# Designing a minibinder against a Novosphingobium PaaI family thioesterase

Target sequence: METLKLDSPQGAGWRRINETPAGYGRTMPPIFARKTDAGAECWVVPDESSSNYQGLVHGAFLASLGEQVLYLPLALHERMGVGGGTLTVDFAMQYLAGAALGVPLVGEVECIRETGRLAFIRGTLRQDGEAVMGFTATLRKLKSRTPPGTVSENG

Starting binder: MTEQQAHDIMLLRIFVMILLSKARRRGITSIRPVIDPEKGRVDITVQTEEEKELALSTYERFFFG

Computed backbone of the complex, before any changes:
Amino acid sequence: METLKLDSPQGAGWRRINETPAGYGRTMPPIFARKTDAGAECWVVPDESSSNYQGLVHGAFLASLGEQVLYLPLALHERMGVGGGTLTVDFAMQYLAGAALGVPLVGEVECIRETGRLAFIRGTLRQDGEAVMGFTATLRKLKSRTPPGTVSENG
Amino acid sequence: MTEQQAHDIMLLRIFVMILLSKARRRGITSIRPVIDPEKGRVDITVQTEEEKELALSTYERFFFG
């Protein structure tokens, strides 16, 4: 019998992406994300507010999670510029399996191709290693407003 | 408690849920995690080397992977 003493490391890179004071994302459980080499990873634990009539995670919750994380590969890899943003041009998803409440749901998202104005995104949502949703999307990159005298570089 | 401390505790809760889910899939019921929110730490009692390896590998993947 042994007791392991494990700290939550400061600077592990995780941050809550739905922490704004108002807006749609505040209606969801806390969603945490971090940068990976391929793009981004996120976690959420669905609660009763995410439920459908059968006691499983609602398909709309899965869709909302997928849509909210699309920009992370660009944002976390500093490809959006200061004050820049994205618009979702399309978002397609496949519901692969039911998801359980109270079980961590993991998203993995990557940018598979980028042009001057577009980014092509794919990802998966999983529970316990099983894929529950796959998705693809096209994002339009928005230019940030740059103060006069500042030189910007396109990525 | 600061907002960063609250986020750290939420991450520990998620880690614990992941670990216990993995343990359950392997038929393991003896892992006992206890979160200490003041110390920002989880104490995990394990009985076997297999349980220790599962806890440490899960911890490393979740926080450092």
């Amino acid at each position: 019998m042994e007791t392991l003493k494990l700290d939550s490391p400061q600077g592990a890179g995780w941050r809550r992406i739905n922490e704004t004071p108002a807006g749609y994302g505040r209606t969801m459980p806390p969603i945490f994300a971090r940068k990976t080499d391929a793009g981004a990873e996120c976690w959420v634990v669905p609660d009763e507010s995410s439920s459908n009539y059968q006691g499983l995670v609602h398909g709309a919750f899965l869709a909302s999670l997928g849509e909210q994380v699309l920009y992370l590969p660009l944002a976390l890899h500093e490809r959006m510029g200061v004050g820049g943003g994205t618009l979702t041009v399309d978002f397609a998803m496949q519901y692969l399996a039911g998801a359980a409440l109270g079980v961590p749901l993991v998203g993995e998202v990557e940018c598979i191709r980028e042009t001057g104005r577009l980014a092509f995104i794919r990802g998966t949502l999983r529970q316990d290693g099983e894929a529950v949703m796959g998705f693809t999307a096209t994002l339009r990159k928005l230019k940030s407003r740059t103060p006069p005298g500042t030189v910007s570089e396109n990525g | 408690m600061t907002e960063q401390q609250a986020h750290d505790i939420m991450l520990l809760r998620i880690f614990v849920m992941i670990l216990l889910s993995k343990a359950r899939r392997r038929g393991i019921t003896s892992i006992r995690p206890v979160i200490d929110p003041e110390k920002g730490r989880v104490d995990i009692t394990v009985q076997t080397e297999e349980e220790k390896e599962l806890a440490l590998s899960t911890y490393e993947r979740f926080f450092f992977g």

All structures and binding changes here are computed predictions, and none has been measured.

## Round 1: Arg41→Glu + Leu56→Ala

The Arg41→Glu + Leu56→Ala variant is predicted to bind much less strongly than the starting design, our first reference. Arg41, on the binder's second strand, lies against target Lys5 and Leu6, while Leu56, on its second helix, covers target Leu4. Glutamate might seem a better neighbor for lysine, but the variant cannot be placed reliably on the target. Either mutation could be responsible, and neither is kept.

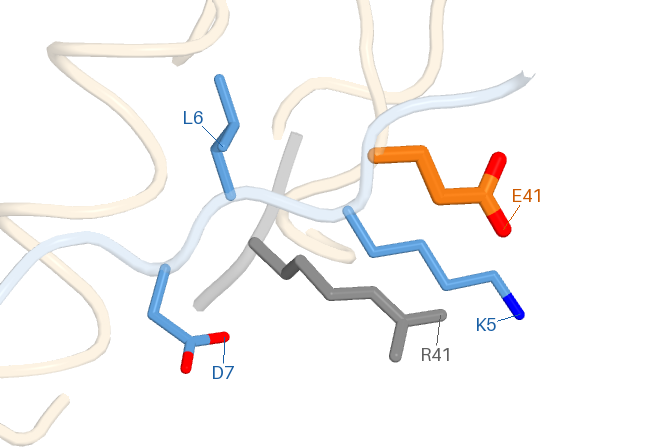
Arg41→Glu near target Lys5, Leu6 and Asp7, with the variant laid onto the earlier design's pose (old side chain gray, new one orange, target residues blue). Throughout, dashed lines are the polar contacts of just the one model drawn; some don't hold up in repeat predictions, and the text doesn't count them.

## Round 2: Asp43→Asn

Assuming the binder acquires Asp43→Asn, the complex is expected to be less stable. Asp43 sits on the second strand against target Thr3. Asparagine keeps its shape but removes its charge. The variant's position on the target is too uncertain to show why that matters, and Asp43 stays.

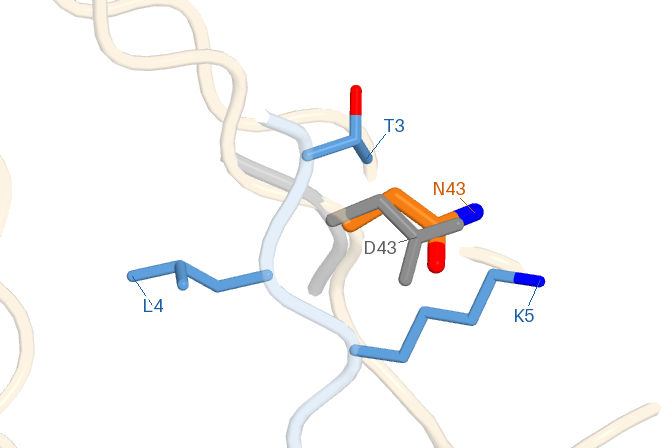
Asp43→Asn with target Thr3, Leu4 and Lys5.

## Round 3: Leu11→Phe

What is modeled here is Leu11→Phe, and it appears to impair binding. Leu11, on the binder's first helix, rests against the rings of target Trp14 and Phe32. Another ring may be too bulky or rigid there, though with no dependable binding arrangement for the variant, this is only an inference. The reference is unchanged.

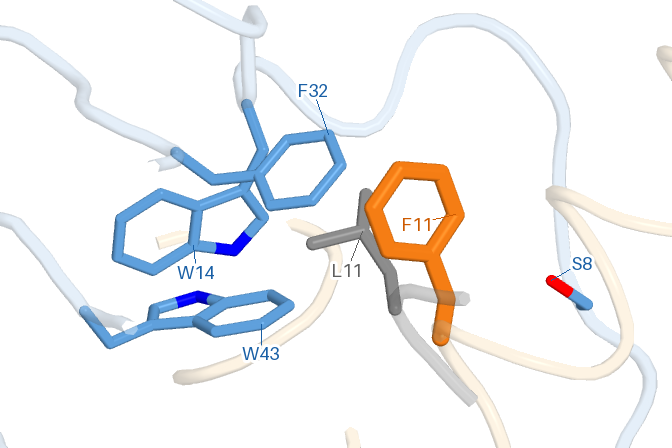
Leu11→Phe with target Ser8, Trp14, Phe32 and Trp43.

## Round 4: Val42→Ala

The predicted effect of Val42→Ala on binding is favorable. Val42 pairs with target Leu6 through a backbone hydrogen bond and also touches it with its side chain. Alanine keeps the bond and gives up the packing. Elsewhere, binder Tyr59 gains a hydrogen bond to target Asp7, while binder Gly40 loses its backbone bond to target Ser8. Perhaps the smaller side chain lets the paired strands settle more comfortably. This variant becomes the reference.

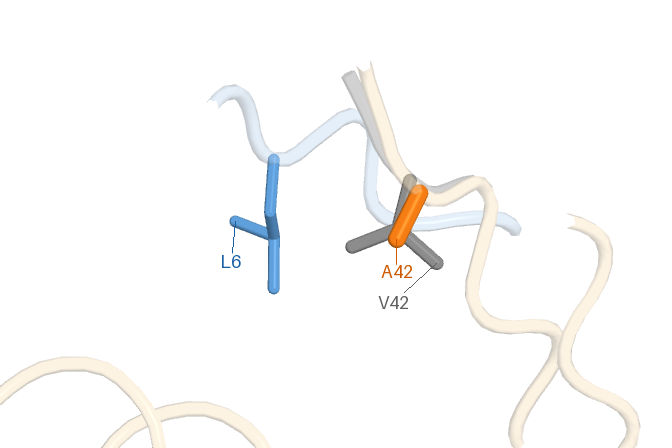
Val42→Ala beside target Leu6.

## Round 5: Glu3→Leu + Phe64→Met

It seems from the prediction that the Glu3→Leu + Phe64→Met variant binds much more strongly than the reference. Glu3, early in the binder's first helix, sits close to target Glu19, an unfavorable meeting of negative charges. Leucine is neutral and only grazes that residue. At the end of the second helix, Phe64 lies against target Pro9, whereas Met64 finds no consistent partner.

Relief of repulsion is a plausible explanation, but neither mutation is tested alone, so the credit cannot be assigned. Both are carried forward.

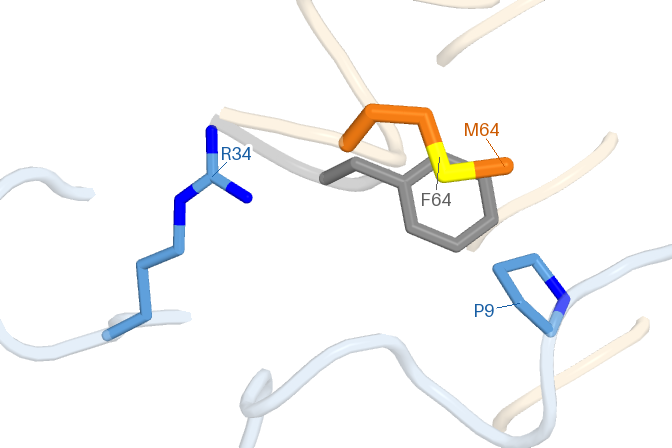
Phe64→Met with target Pro9 and Arg34.

## Round 6: Ala42→Val + Gln47→Glu

With Ala42→Val + Gln47→Glu, the modeled complex is less stable. Valine restores side-chain contact with target Leu6, but binder Phe15 loses its own contact with that leucine. In the loop after the second strand, residue 47 touches target Met1 as either glutamine or glutamate. The result agrees with round 4, although the added charge could contribute. The reference stands.

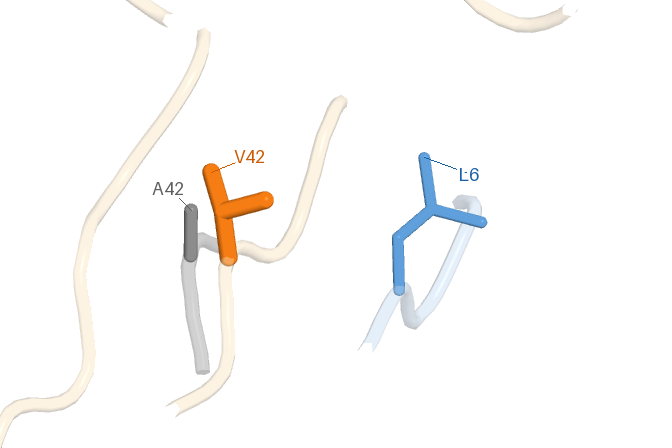
Ala42→Val beside target Leu6.

## Round 7: Ala42→Gln

Here the modeled mutation is Ala42→Gln, and it appears to impair binding severely. The backbone bond to target Leu6 survives, but glutamine adds no packing, and neighboring binder Arg41 loses contact with Leu6. A long polar side chain probably fits poorly beside this hydrophobic residue. Together with the valine results, that suggests little spare room, and alanine stays.

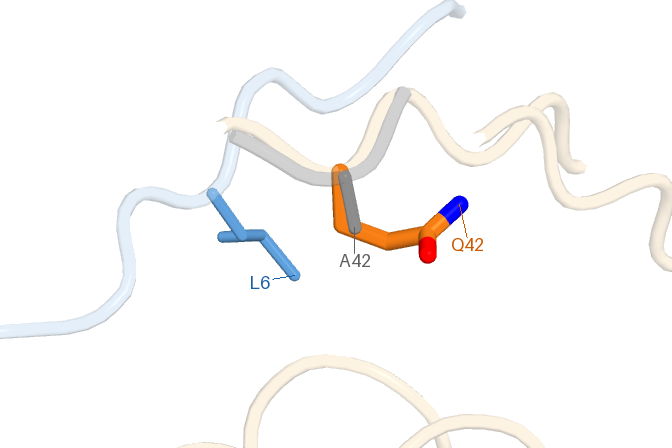
Ala42→Gln beside target Leu6.

## Round 8: Gly40→Val + Ile44→Val

The computed effect of Gly40→Val + Ile44→Val on binding is detrimental. In the current reference, Gly40 again makes its backbone bond to target Ser8. Val40 lacks that bond and merely brushes target Asp7 and Ser8. Further along the strand, residue 44 keeps its backbone bond to target Leu4.

Glycine may permit a backbone shape that branched valine resists, but shortening Ile44 could also carry a cost. Both mutations are dropped.

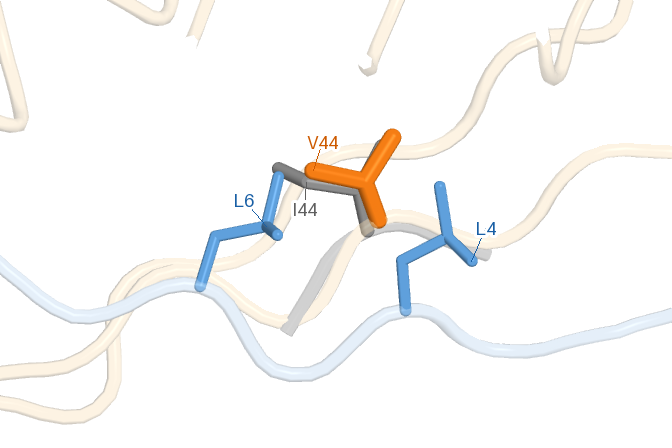
Ile44→Val with target Leu4 and Leu6.

## Round 9: Asp43→Asn

On the current reference, the Asp43→Asn variant seems to bind less strongly in the model. Aspartate rests on target Thr3, while asparagine only skims target Thr3, Leu4 and Lys5. Binder Arg41 gains a salt bridge to target Asp7 but loses contact with target Leu6. The negative charge may be useful near Lys5. Asparagine has now fared worse in two backgrounds, and Asp43 is retained.

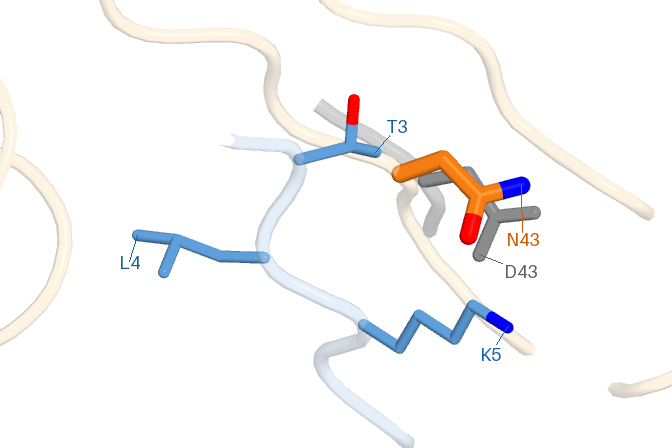
Asp43→Asn with target Thr3, Leu4 and Lys5.

## Round 10: His7→Tyr

If the binder acquires His7→Tyr, the complex is predicted to be far less stable. His7, on the first helix, both touches target Phe32 and hydrogen-bonds to target Glu19. Tyrosine keeps the Phe32 contact and reaches target Arg16, but loses the bond. A new hydrogen bond from binder Asp8 to target Gln10 evidently does not compensate. Histidine's compact polar ring seems better matched to this partly aromatic, partly charged patch, and it stays.

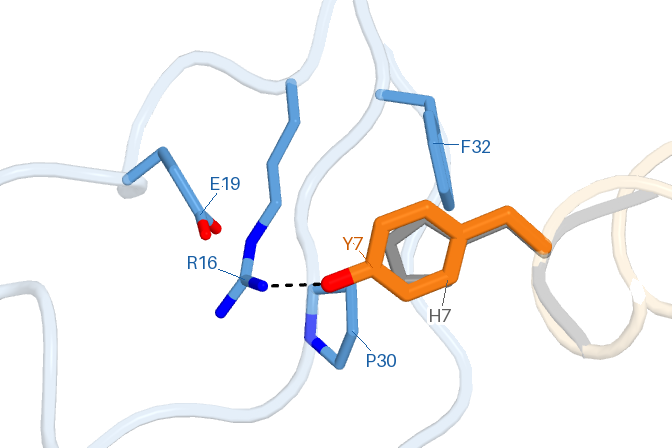
His7→Tyr with target Arg16, Glu19, Pro30 and Phe32, the old binder laid onto the new pose.

## Round 11: Phe63→Leu

What is modeled this time is Phe63→Leu, and it appears to weaken binding greatly. Both side chains, near the end of the binder's second helix, touch target Pro9, so the contacts alone do not explain the loss. Aromatic faces often stack well on proline rings, which leucine may be unable to imitate. Phe63 is kept.

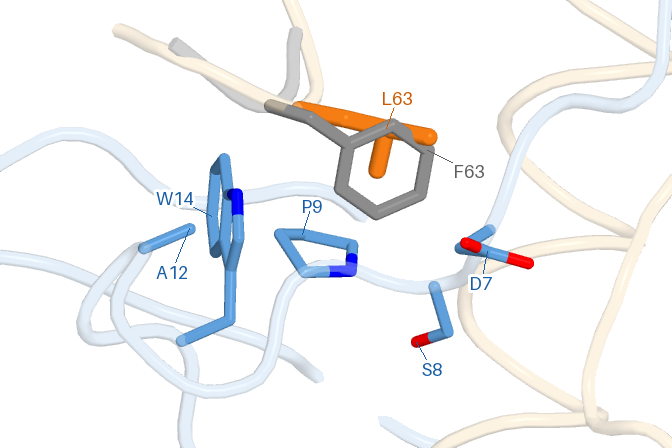
Phe63→Leu with target Asp7, Ser8, Pro9, Ala12 and Trp14.

## Round 12: Met17→Tyr + Asp43→Ser

The predicted effect of Met17→Tyr + Asp43→Ser on binding is roughly neutral. Met17, on the first helix, lies against target Val45 and Pro104. Tyrosine touches target Trp43, Val103, Pro104 and Asp128, and hydrogen-bonds to both the backbone and side chain of Asp128. Ser43 largely lets go of target Thr3, and binder Arg41 forms a salt bridge with target Asp7.

The helix's other contacts shift too. Binder Met10 trades target Pro30 for Val45, binder Ile14 trades target Phe32 for Pro104, and binder His7 loses its bond to target Glu19. Gains and losses may cancel, and the reference is unchanged.

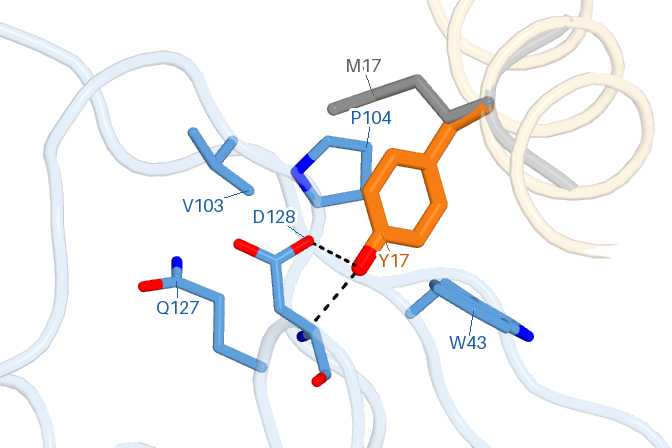
Met17→Tyr with target Trp43, Val103, Pro104, Gln127 and Asp128, the old binder laid onto the new pose.

## Round 13: Gln4→Tyr + Arg41→Met

The Gln4→Tyr + Arg41→Met variant is predicted to bind far less strongly than the reference. Residue 4, on the first helix, hardly reaches target Gln10 in either form. Met41 keeps arginine's contacts with target Lys5, Leu6 and Asp7 and removes the like charge beside Lys5. Binder Asp43 gains a salt bridge to Lys5, and binder Leu12 now touches Asp7.

These changes look helpful, so they do not account for the result. Neither mutation can be singled out, and neither is kept.

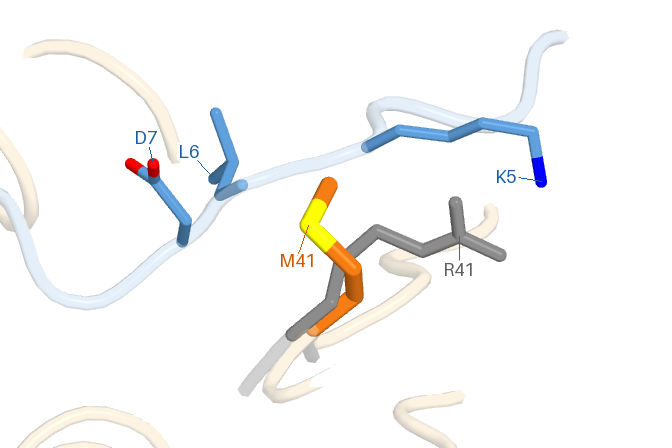
Arg41→Met with target Lys5, Leu6 and Asp7.

## Round 14: Ala42→Val + Gln47→Lys

Assuming Ala42→Val + Gln47→Lys, the complex is expected to be less stable. Residue 42 keeps its backbone bond to target Leu6, and residue 47 still touches target Met1. Binder His7 loses its bond to target Glu19, and binder Phe15 again loses contact with Leu6. Valine has now fared worse with either charge at 47, which makes it the likelier culprit without clearing those charges. The reference stands.

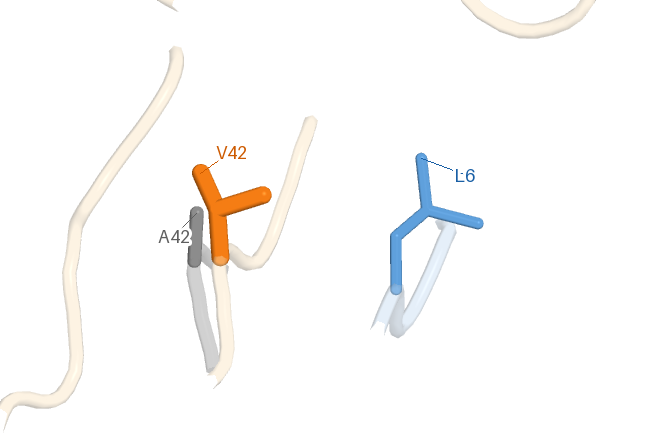
Ala42→Val beside target Leu6.

## Round 15: Arg41→Pro

The mutation modeled here is Arg41→Pro, and it appears to impair binding badly. Arginine spans target Lys5, Leu6 and Asp7, whereas proline touches only Asp7. Binder Gln47, just past the strand's far end, also loses target Met1. Proline lacks a backbone NH and may distort the strand. Every variant replacing Arg41 has fared much worse, so its long, positive side chain may also matter in itself. It stays.

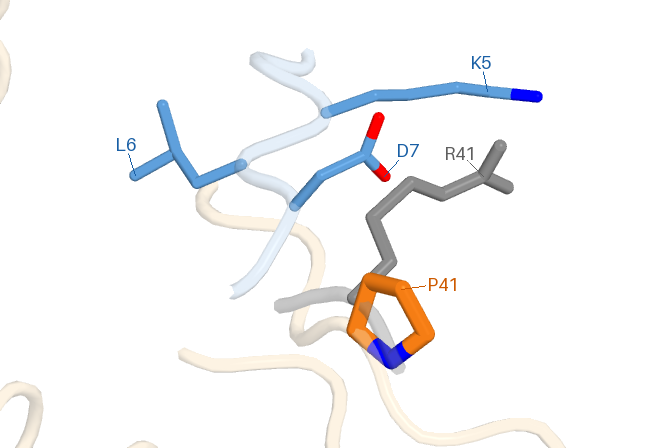
Arg41→Pro with target Lys5, Leu6 and Asp7.

## Round 16: Asp8→Glu

The computed effect of Asp8→Glu on binding is unfavorable. Binder Asp8, on the first helix, touches target Ser8 and hydrogen-bonds to it. Glutamate keeps the contact but loses the bond. Since the charge is the same, the extra methylene probably puts the carboxylate out of position. Aspartate is retained.

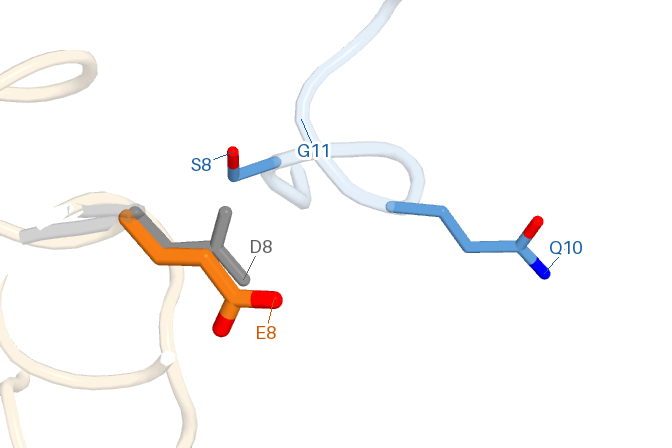
Asp8→Glu with target Ser8, Gln10 and Gly11.

## Round 17: Met17→Ala

It seems that the Met17→Ala variant binds much more strongly than the reference in the model. Alanine gives up methionine's contact with target Val45 but still touches target Pro104. Along the same helix, binder His7 gains contact with target Arg16, and binder Leu12 with target Asp7.

Alanine favors helices and may let this one seat better. Simple crowding is an incomplete explanation, since bulky tyrosine is tolerated in round 12, albeit with new hydrogen bonds and a second mutation. Ala17 is carried forward.

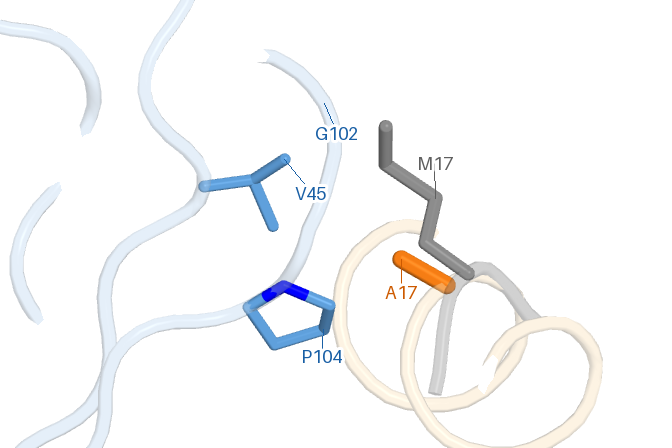
Met17→Ala with target Val45, Gly102 and Pro104.

## What this target wants from a binder

The best design carries Glu3→Leu + Met17→Ala + Val42→Ala + Phe64→Met. It has a confidently modeled interface and is predicted to bind far better than the starting design.

Final binder: MTLQQAHDIMLLRIFVAILLSKARRRGITSIRPVIDPEKGRADITVQTEEEKELALSTYERFFMG

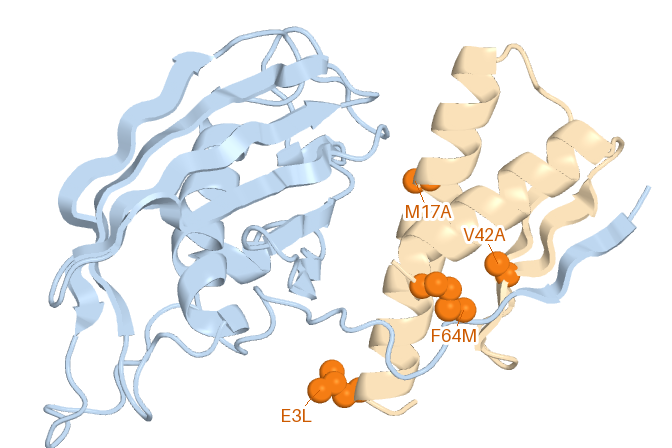
The final complex, with the target pale blue, the binder pale orange and the side chains that differ from the start as orange spheres.

The predictions favor a binder strand paired with the target's N-terminal strand, with backbone bonds from binder Ala42, Ile44 and Val46 to target Leu6, Leu4 and Glu2. They prefer a small side chain at 42 and support keeping Gly40, Arg41 and Asp43, though the evidence for glycine comes from a double mutation. Avoid proline at 41, valine or glutamine at 42, and asparagine at 43.

On the first helix, binder Met10, Leu11, Ile14 and Ile18 cover a hydrophobic surface that includes target Trp14, Phe32, Trp43 and Pro104. Leucine is favored over phenylalanine at 11, and alanine over methionine at 17. Polar partners need the right reach: binder His7 for target Glu19 and binder Asp8 for target Ser8 both outperform their longer replacements. Binder Ser21 and Arg25, never varied, hydrogen-bond to target Asp128. A neutral residue at binder position 3, near Glu19, is favored only as a pair with Met64.

On the second helix, the predictions favor an aromatic ring at 63 against target Pro9. Binder Tyr59 engages target Leu6 and Asp7, Phe62 meets the target's Trp14 and Trp43, and Lys52 pairs with target Glu2, though none of these is varied. Overall, the predictions reward fit over bulk, since both single mutations that help replace a larger side chain with alanine.